Student: The target is a bacterial ubiquinol-cytochrome C reductase iron-sulfur subunit: MGLKTVVYFLPRPPKKVFVKAEELPPAGTLKVKEEFFMVRPSDGHLRILSRRCPHLGCTVNYSSGEDLFICPCHQSRFALTGAYLSGPAKKDLVKIKWEKVEGGIILEIPG

The starting antibody Fv, with heavy (HC) and light (LC) chains each numbered sequentially, is: VH: QVQLVQSGAEVKKPGASVKVSCKASGYTFKAHIINWVRQAPRQGLEWMGMIDPHDGDTRYAQKFKDRVTMTRDTSTSTVYMELSSLRSEDTAVYYCAREEVLRRAGSTPVYWGQGTLVTVSS VL: DIVMTQTPLSLSVTPGQPASISCRSSESLLAEDGGSFLYWYLHKPGQPPQLLIYLASNRFSGVPDRFSGSGSGTDFTLKISRVEAEDVGVYYCMQNKKSPRTFGGGTKVEIK

Co-folded model of the target and the binder:
Amino acid sequence: MGLKTVVYFLPRPPKKVFVKAEELPPAGTLKVKEEFFMVRPSDGHLRILSRRCPHLGCTVNYSSGEDLFICPCHQSRFALTGAYLSGPAKKDLVKIKWEKVEGGIILEIPG
Amino acid sequence: QVQLVQSGAEVKKPGASVKVSCKASGYTFKAHIINWVRQAPRQGLEWMGMIDPHDGDTRYAQKFKDRVTMTRDTSTSTVYMELSSLRSEDTAVYYCAREEVLRRAGSTPVYWGQGTLVTVSS
Amino acid sequence: DIVMTQTPLSLSVTPGQPASISCRSSESLLAEDGGSFLYWYLHKPGQPPQLLIYLASNRFSGVPDRFSGSGSGTDFTLKISRVEAEDVGVYYCMQNKKSPRTFGGGTKVEIK
Repeated sequence: MGLKTVVYFLPRPPKKVFVKAEELPPAGTLKVKEEFFMVRPSDGHLRILSRRCPHLGCTVNYSSGEDLFICPCHQSRFALTGAYLSGPAKKDLVKIKWEKVEGGIILEIPG
Repeated sequence: QVQLVQSGAEVKKPGASVKVSCKASGYTFKAHIINWVRQAPRQGLEWMGMIDPHDGDTRYAQKFKDRVTMTRDTSTSTVYMELSSLRSEDTAVYYCAREEVLRRAGSTPVYWGQGTLVTVSS
Repeated sequence: DIVMTQTPLSLSVTPGQPASISCRSSESLLAEDGGSFLYWYLHKPGQPPQLLIYLASNRFSGVPDRFSGSGSGTDFTLKISRVEAEDVGVYYCMQNKKSPRTFGGGTKVEIK
């Protein structure tokens, strides 16, 4: 009878990403990056959202026709605030914290 | 159907505070920003600020920043606007209004509450 | 703050005749995609404001096609091709490019 092996999810270490001020979305727009969305509503309140679907970790896409975030794997749907709307995810998109620094912002993508 | 139902009219004395409620129904409460807009008698519309019900984050017009507090209760799908140190010029109808994304991230208030009259008199 | 200036302050219009309302902003309202962060609202007595036009020229759902918006940058116009009795109220332009969101002073439209 051997010891039960503990299987770890090997978390990626958090990583810091710098975004230049010039690369931030203008007010009333959004930008899609490899791992996150940057959403800036009309009057400039910047929101950074993880593109990792809470269901099974698929990369969530932006649908310009519906102005929603939609997971391609099982069609979970999220508002541009990141709030869960429908589908199997049943959790909000993760908000990524960011800090204003000289020349832009620093954000930390969790592992 | 989207509904925003506001609390009833209030009469206050100068120096007091007022807290107006706005109960949302017919949609996912955390999915939409709520604005507060007022109109004093014989005046135009004036934007006071907004709250994101998802995390309670707020943005206030500078004019009101030191006297206004916006909060929400996700368990009752209700937002609140509290205005302190009331003056006679704060007599107005106060509206809550739900932000709607219309194209890309461009958005504006579309669904409005019925309004709440606040009268400040001595 | 971005100042929004509307003209005229009031209009008295014979039913069936056109009306035109001007709005000027103290700063450009251009969006990156060529639209403008300019909105038109109608505030009828006893009702909350209602959206007519978004992003300068797009009619909101359910708004009659006699309403049209035009302009870009700093100069905007709302036109009503044939004014009807139900169009009575105060019209406001609003910008939301910069905080705080600001409204024009309003244009009262009446039937004579």

Tutor: All structures and binding effects here are computed predictions, not laboratory measurements.

Student: Is the HC Lys30Trp/Leu102Arg mutant predicted to bind more strongly?

Tutor: No, it appears to bind far more weakly. In CDR-H1, Lys30 forms a salt bridge with target Asp92 and a backbone hydrogen bond to target Thr81, while Leu102 in CDR-H3 makes no lasting contact. Tryptophan cannot supply that charge, but the mutant cannot be placed reliably, and either edit could be responsible.

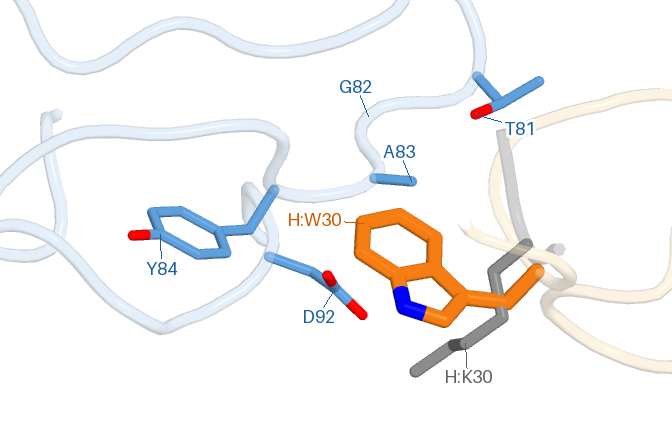
HC Lys30Trp overlaid on the parent's pose near target Thr81 and Asp92, with the old side chain gray, the new orange and target residues blue. Only one of the repeated predictions is pictured each time, with dashes for its possible hydrogen bonds; the text counts only contacts that most of the models share.

Student: Does HC Asp57Met/LC Phe37Asp weaken or strengthen the association?

Tutor: It greatly weakens the modelled association. The edits replace a CDR-H2 aspartate that hydrogen-bonds to target His45 and a CDR-L1 ring resting against target Ala27 and Gly28. No dependable pose emerges to show which loss matters.

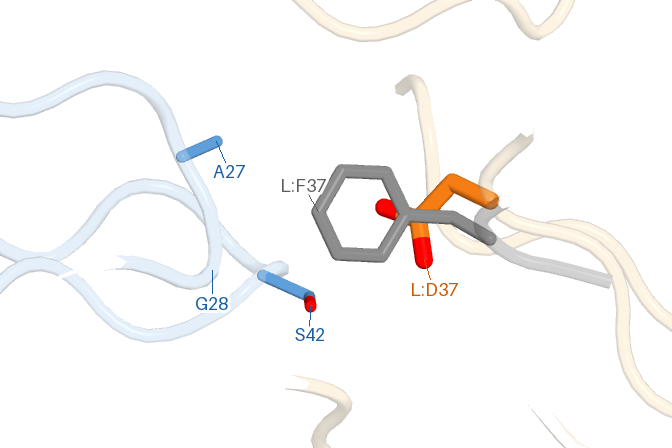
LC Phe37Asp beside target Ala27, Gly28 and Ser42.

Student: What does HC Lys30Gln do to affinity?

Tutor: It lowers predicted affinity. Neutral glutamine cannot keep the salt bridge to target Asp92, a plausible cause, although the mutant's own contacts are uncertain.

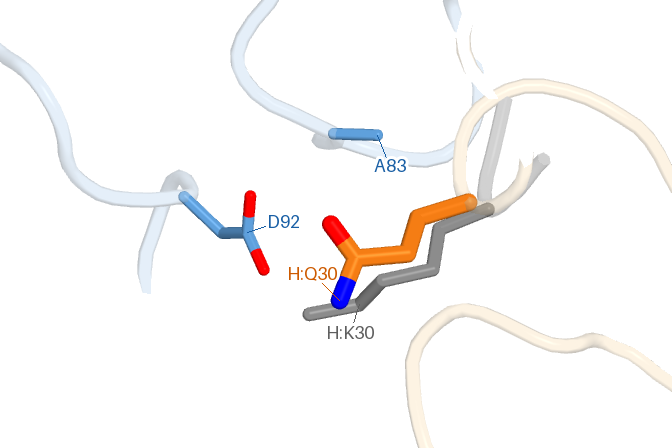
HC Lys30Gln near target Ala83 and Asp92.

Student: Would HC His54Thr bind more weakly than the parent, or more strongly?

Tutor: Much more strongly, by prediction, so it becomes the parent. The CDR-H2 histidine hydrogen-bonds to target Asp92 and the Thr81 backbone, and touches target Gly82. Threonine simply sits against target Ala83. A compact side chain may fit more comfortably, but the contacts alone don't explain the gain.

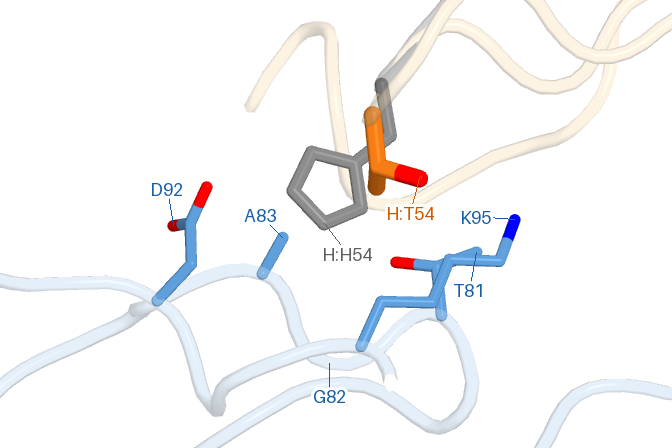
HC His54Thr among target Thr81, Gly82, Ala83 and Asp92.

Student: So if I introduce LC Phe37Tyr, does binding go down?

Tutor: Yes, predicted binding drops. The ring shifts from target Ala27 to Gly28 and Ser42, and LC Asn96 loses its backbone hydrogen bond with target Asp43. Accommodating the extra hydroxyl may disturb this patch.

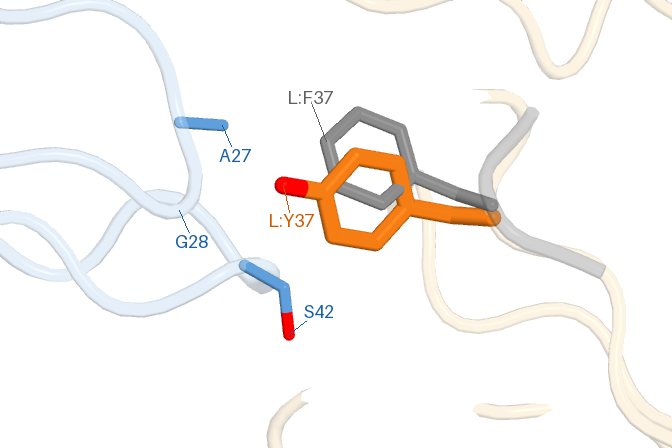
LC Phe37Tyr beside target Ala27, Gly28 and Ser42.

Student: Is HC Thr54Ser/LC Asn96Lys an upgrade?

Tutor: No, a large predicted downgrade. Lacking threonine's methyl, HC Ser54 leaves target Ala83 and hydrogen-bonds to target Lys95. In CDR-L3, Lys96 still touches target Asp43, but its backbone bonds to target Ser42 instead. HC Lys30 also loses its bond to target Thr81. The two edits' effects cannot be separated.

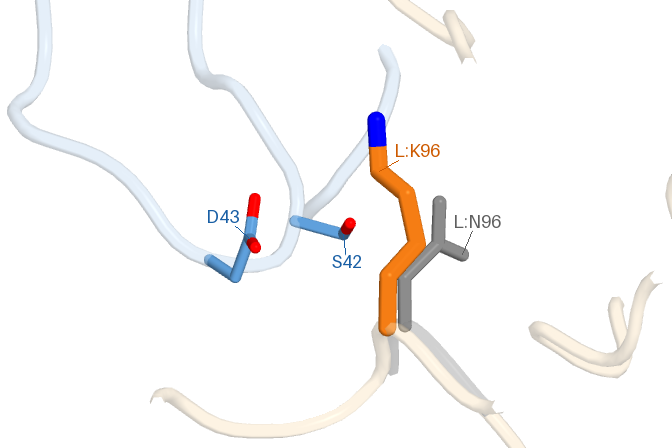
LC Asn96Lys with target Ser42 and Asp43.

Student: Is HC Asp55Glu/LC Lys98Val predicted to bind more strongly?

Tutor: No, it appears comparable, so the parent stays. HC Glu55 still lies against target Lys95 but lacks aspartate's salt bridge, while the HC Arg104 backbone gains a hydrogen bond to target Asp67, perhaps compensating. LC position 98 has no consistent target contact either way.

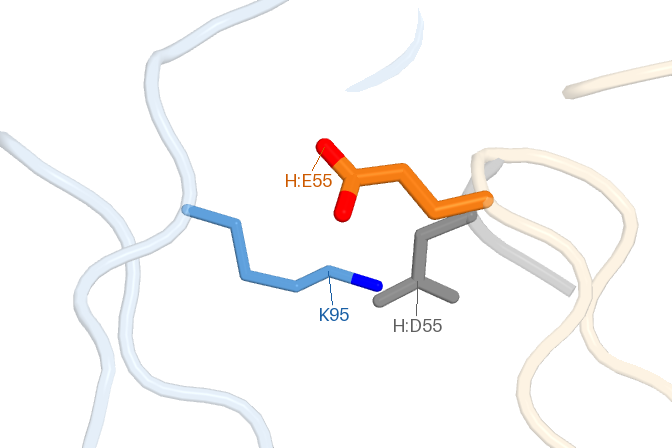
HC Asp55Glu next to target Lys95.

Student: Does HC Lys30Thr weaken or strengthen the association?

Tutor: It weakens it in the model. Threonine keeps the backbone bond to target Thr81 but loses the salt bridge with target Asp92. Together with the glutamine result, this suggests that the positive charge matters.

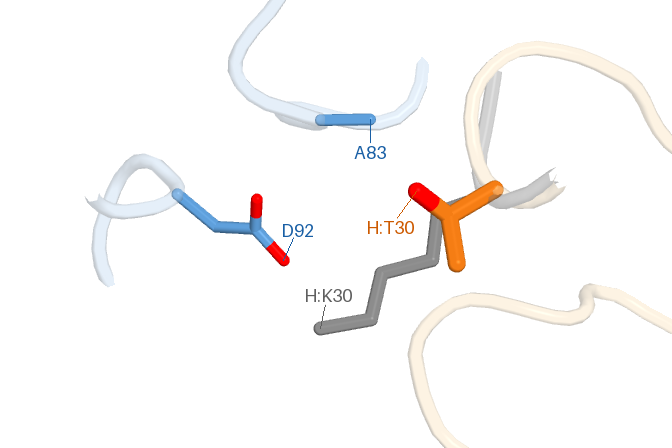
HC Lys30Thr near target Ala83 and Asp92.

Student: What does HC Ala105Phe/Gly106Ile do to affinity?

Tutor: It raises predicted affinity, giving a new parent. Both CDR-H3 positions give up backbone hydrogen bonds with target Gly28, and HC Val101 leaves target Asp67. In exchange, HC Phe105 reaches beyond target Gly28 and Thr29 to the largely hydrophobic Leu30, Val39, Tyr62 and Leu80, while HC Ile106 leans on target Gly28. Added nonpolar contact may help, but this pair alone cannot show which edit does.

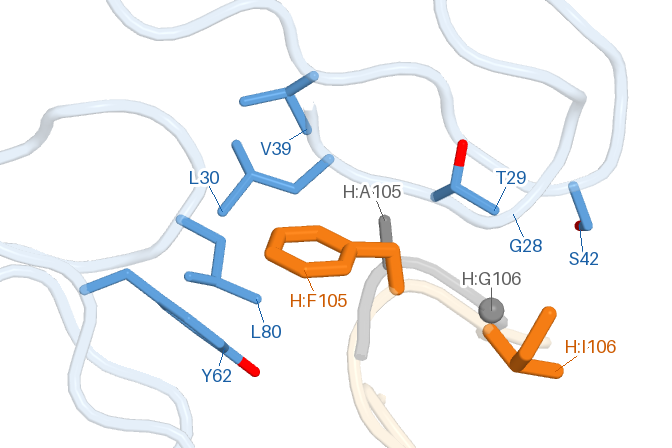
HC Ala105Phe/Gly106Ile with target Gly28, Leu30, Val39, Tyr62 and Leu80.

Student: Would HC Phe105Trp bind more weakly than that parent, or more strongly?

Tutor: More weakly, the prediction says. Tryptophan keeps all of phenylalanine's partners and adds target Phe69, so lost contacts don't explain it. The larger ring may crowd the site.

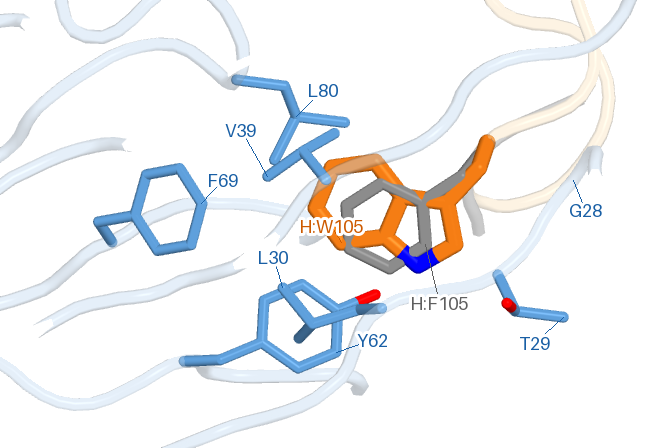
HC Phe105Trp among target Leu30, Val39, Tyr62, Phe69 and Leu80.

Student: If I introduce LC Phe37Arg, does binding go down?

Tutor: Yes, it is expected to drop. Phenylalanine rests on target Ala27 and Ser42 in this parent, whereas arginine only grazes them and Gly28. HC Arg104 gains a backbone bond to target Asp67, but LC Asn96 loses its bond with target Asp43, as it does with tyrosine. A plain nonpolar ring seems to support this patch better.

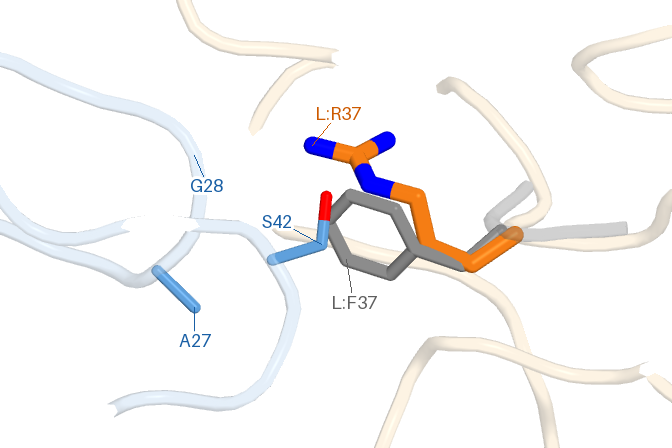
LC Phe37Arg beside target Ala27, Gly28 and Ser42.

Student: Is HC Phe105Ala an upgrade?

Tutor: Yes, a predicted upgrade, and it becomes the parent. Alanine surrenders the ring's wider contacts but restores the backbone-to-backbone bond with target Gly28. HC Val101 touches target Asp67 again, and the HC Arg104 backbone bonds to that same aspartate. A small residue probably lets the loop seat better. HC Ile106 remains, which points to it as the source of the earlier pair's gain.

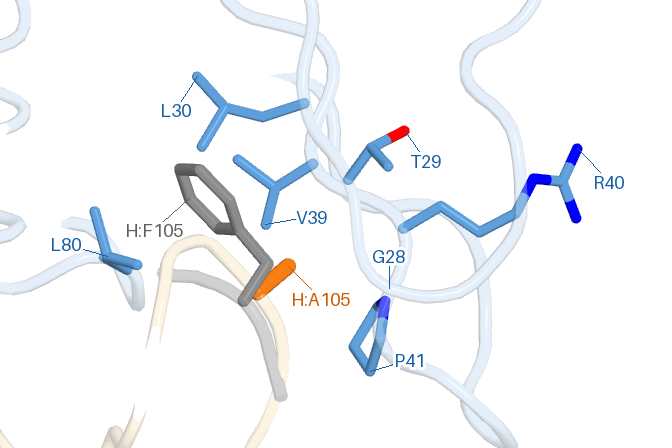
HC Phe105Ala with target Gly28, Thr29, Leu30 and Val39.

Student: Is HC Arg103Tyr/Ala105His predicted to bind more strongly?

Tutor: No, it appears to bind far more weakly. HC position 103 only brushes the target before and after. Histidine hydrogen-bonds to the backbone of target Gly28, Thr29 and Leu30, but alanine's backbone-to-backbone bond goes. HC Val101 also leaves target Leu80, and LC Phe37 leaves target Ala27. Histidine's bulk may displace the loop, though tyrosine could contribute.

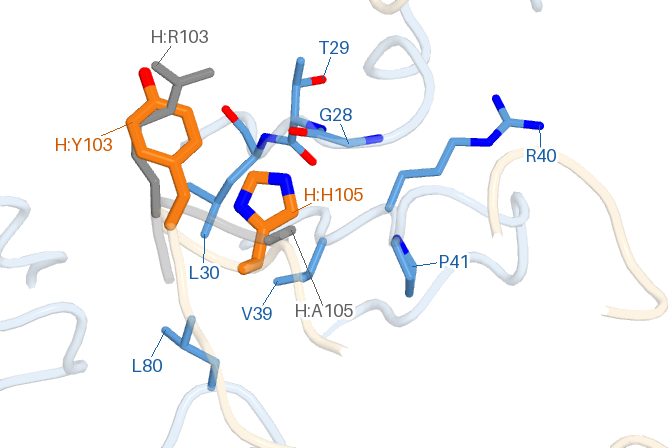
HC Arg103Tyr/Ala105His with target Gly28, Thr29 and Leu30.

Student: Does HC Ala105Tyr/LC Lys97Leu weaken or strengthen the association?

Tutor: It sharply weakens the computed association. Tyrosine reaches target Leu30, Tyr62 and Leu80 but forfeits the backbone bond with target Gly28. LC position 97 only skims the target around Ser42 and Asp43 with either residue. This fits a penalty for bulk at HC 105, without isolating it.

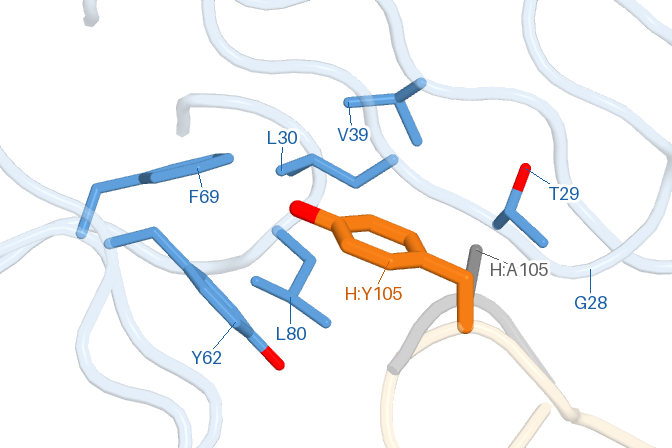
HC Ala105Tyr among target Gly28, Leu30, Tyr62 and Leu80.

Student: Which design comes out best overall?

Tutor: HC His54Thr/Gly106Ile, predicted to bind far better than the start, with a confidently modelled interface: VH: QVQLVQSGAEVKKPGASVKVSCKASGYTFKAHIINWVRQAPRQGLEWMGMIDPTDGDTRYAQKFKDRVTMTRDTSTSTVYMELSSLRSEDTAVYYCAREEVLRRAISTPVYWGQGTLVTVSS VL: DIVMTQTPLSLSVTPGQPASISCRSSESLLAEDGGSFLYWYLHKPGQPPQLLIYLASNRFSGVPDRFSGSGSGTDFTLKISRVEAEDVGVYYCMQNKKSPRTFGGGTKVEIK

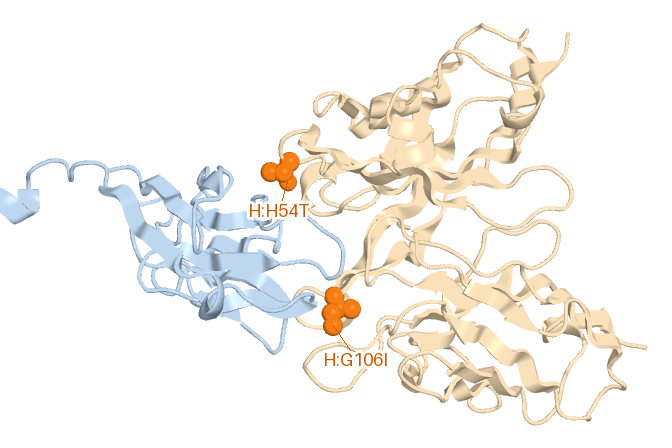
The final complex, target pale blue and binder pale orange, with HC His54Thr/Gly106Ile as orange spheres.

Student: What does this target want from a binder?

Tutor: The predictions favor compact threonine at HC 54, which ends up hydrogen-bonded to target Thr81, and alanine at HC 105 with nonpolar isoleucine at HC 106, both against target Gly28. They favor keeping positive HC Lys30 opposite target Asp92, and LC Phe37 on target Ala27 and Ser42, with LC Asn96 bonded to target Ser42 and Asp43.

Further salt bridges link HC Asp52 to target Arg47, HC Asp55 and Asp57 to target Lys95, and LC Arg101 to target Asp43, though none is tested alone. The predictions argue against neutral replacements at HC 30, polar or charged ones at LC 37, and rings at HC 105, even when those rings touch more of the target.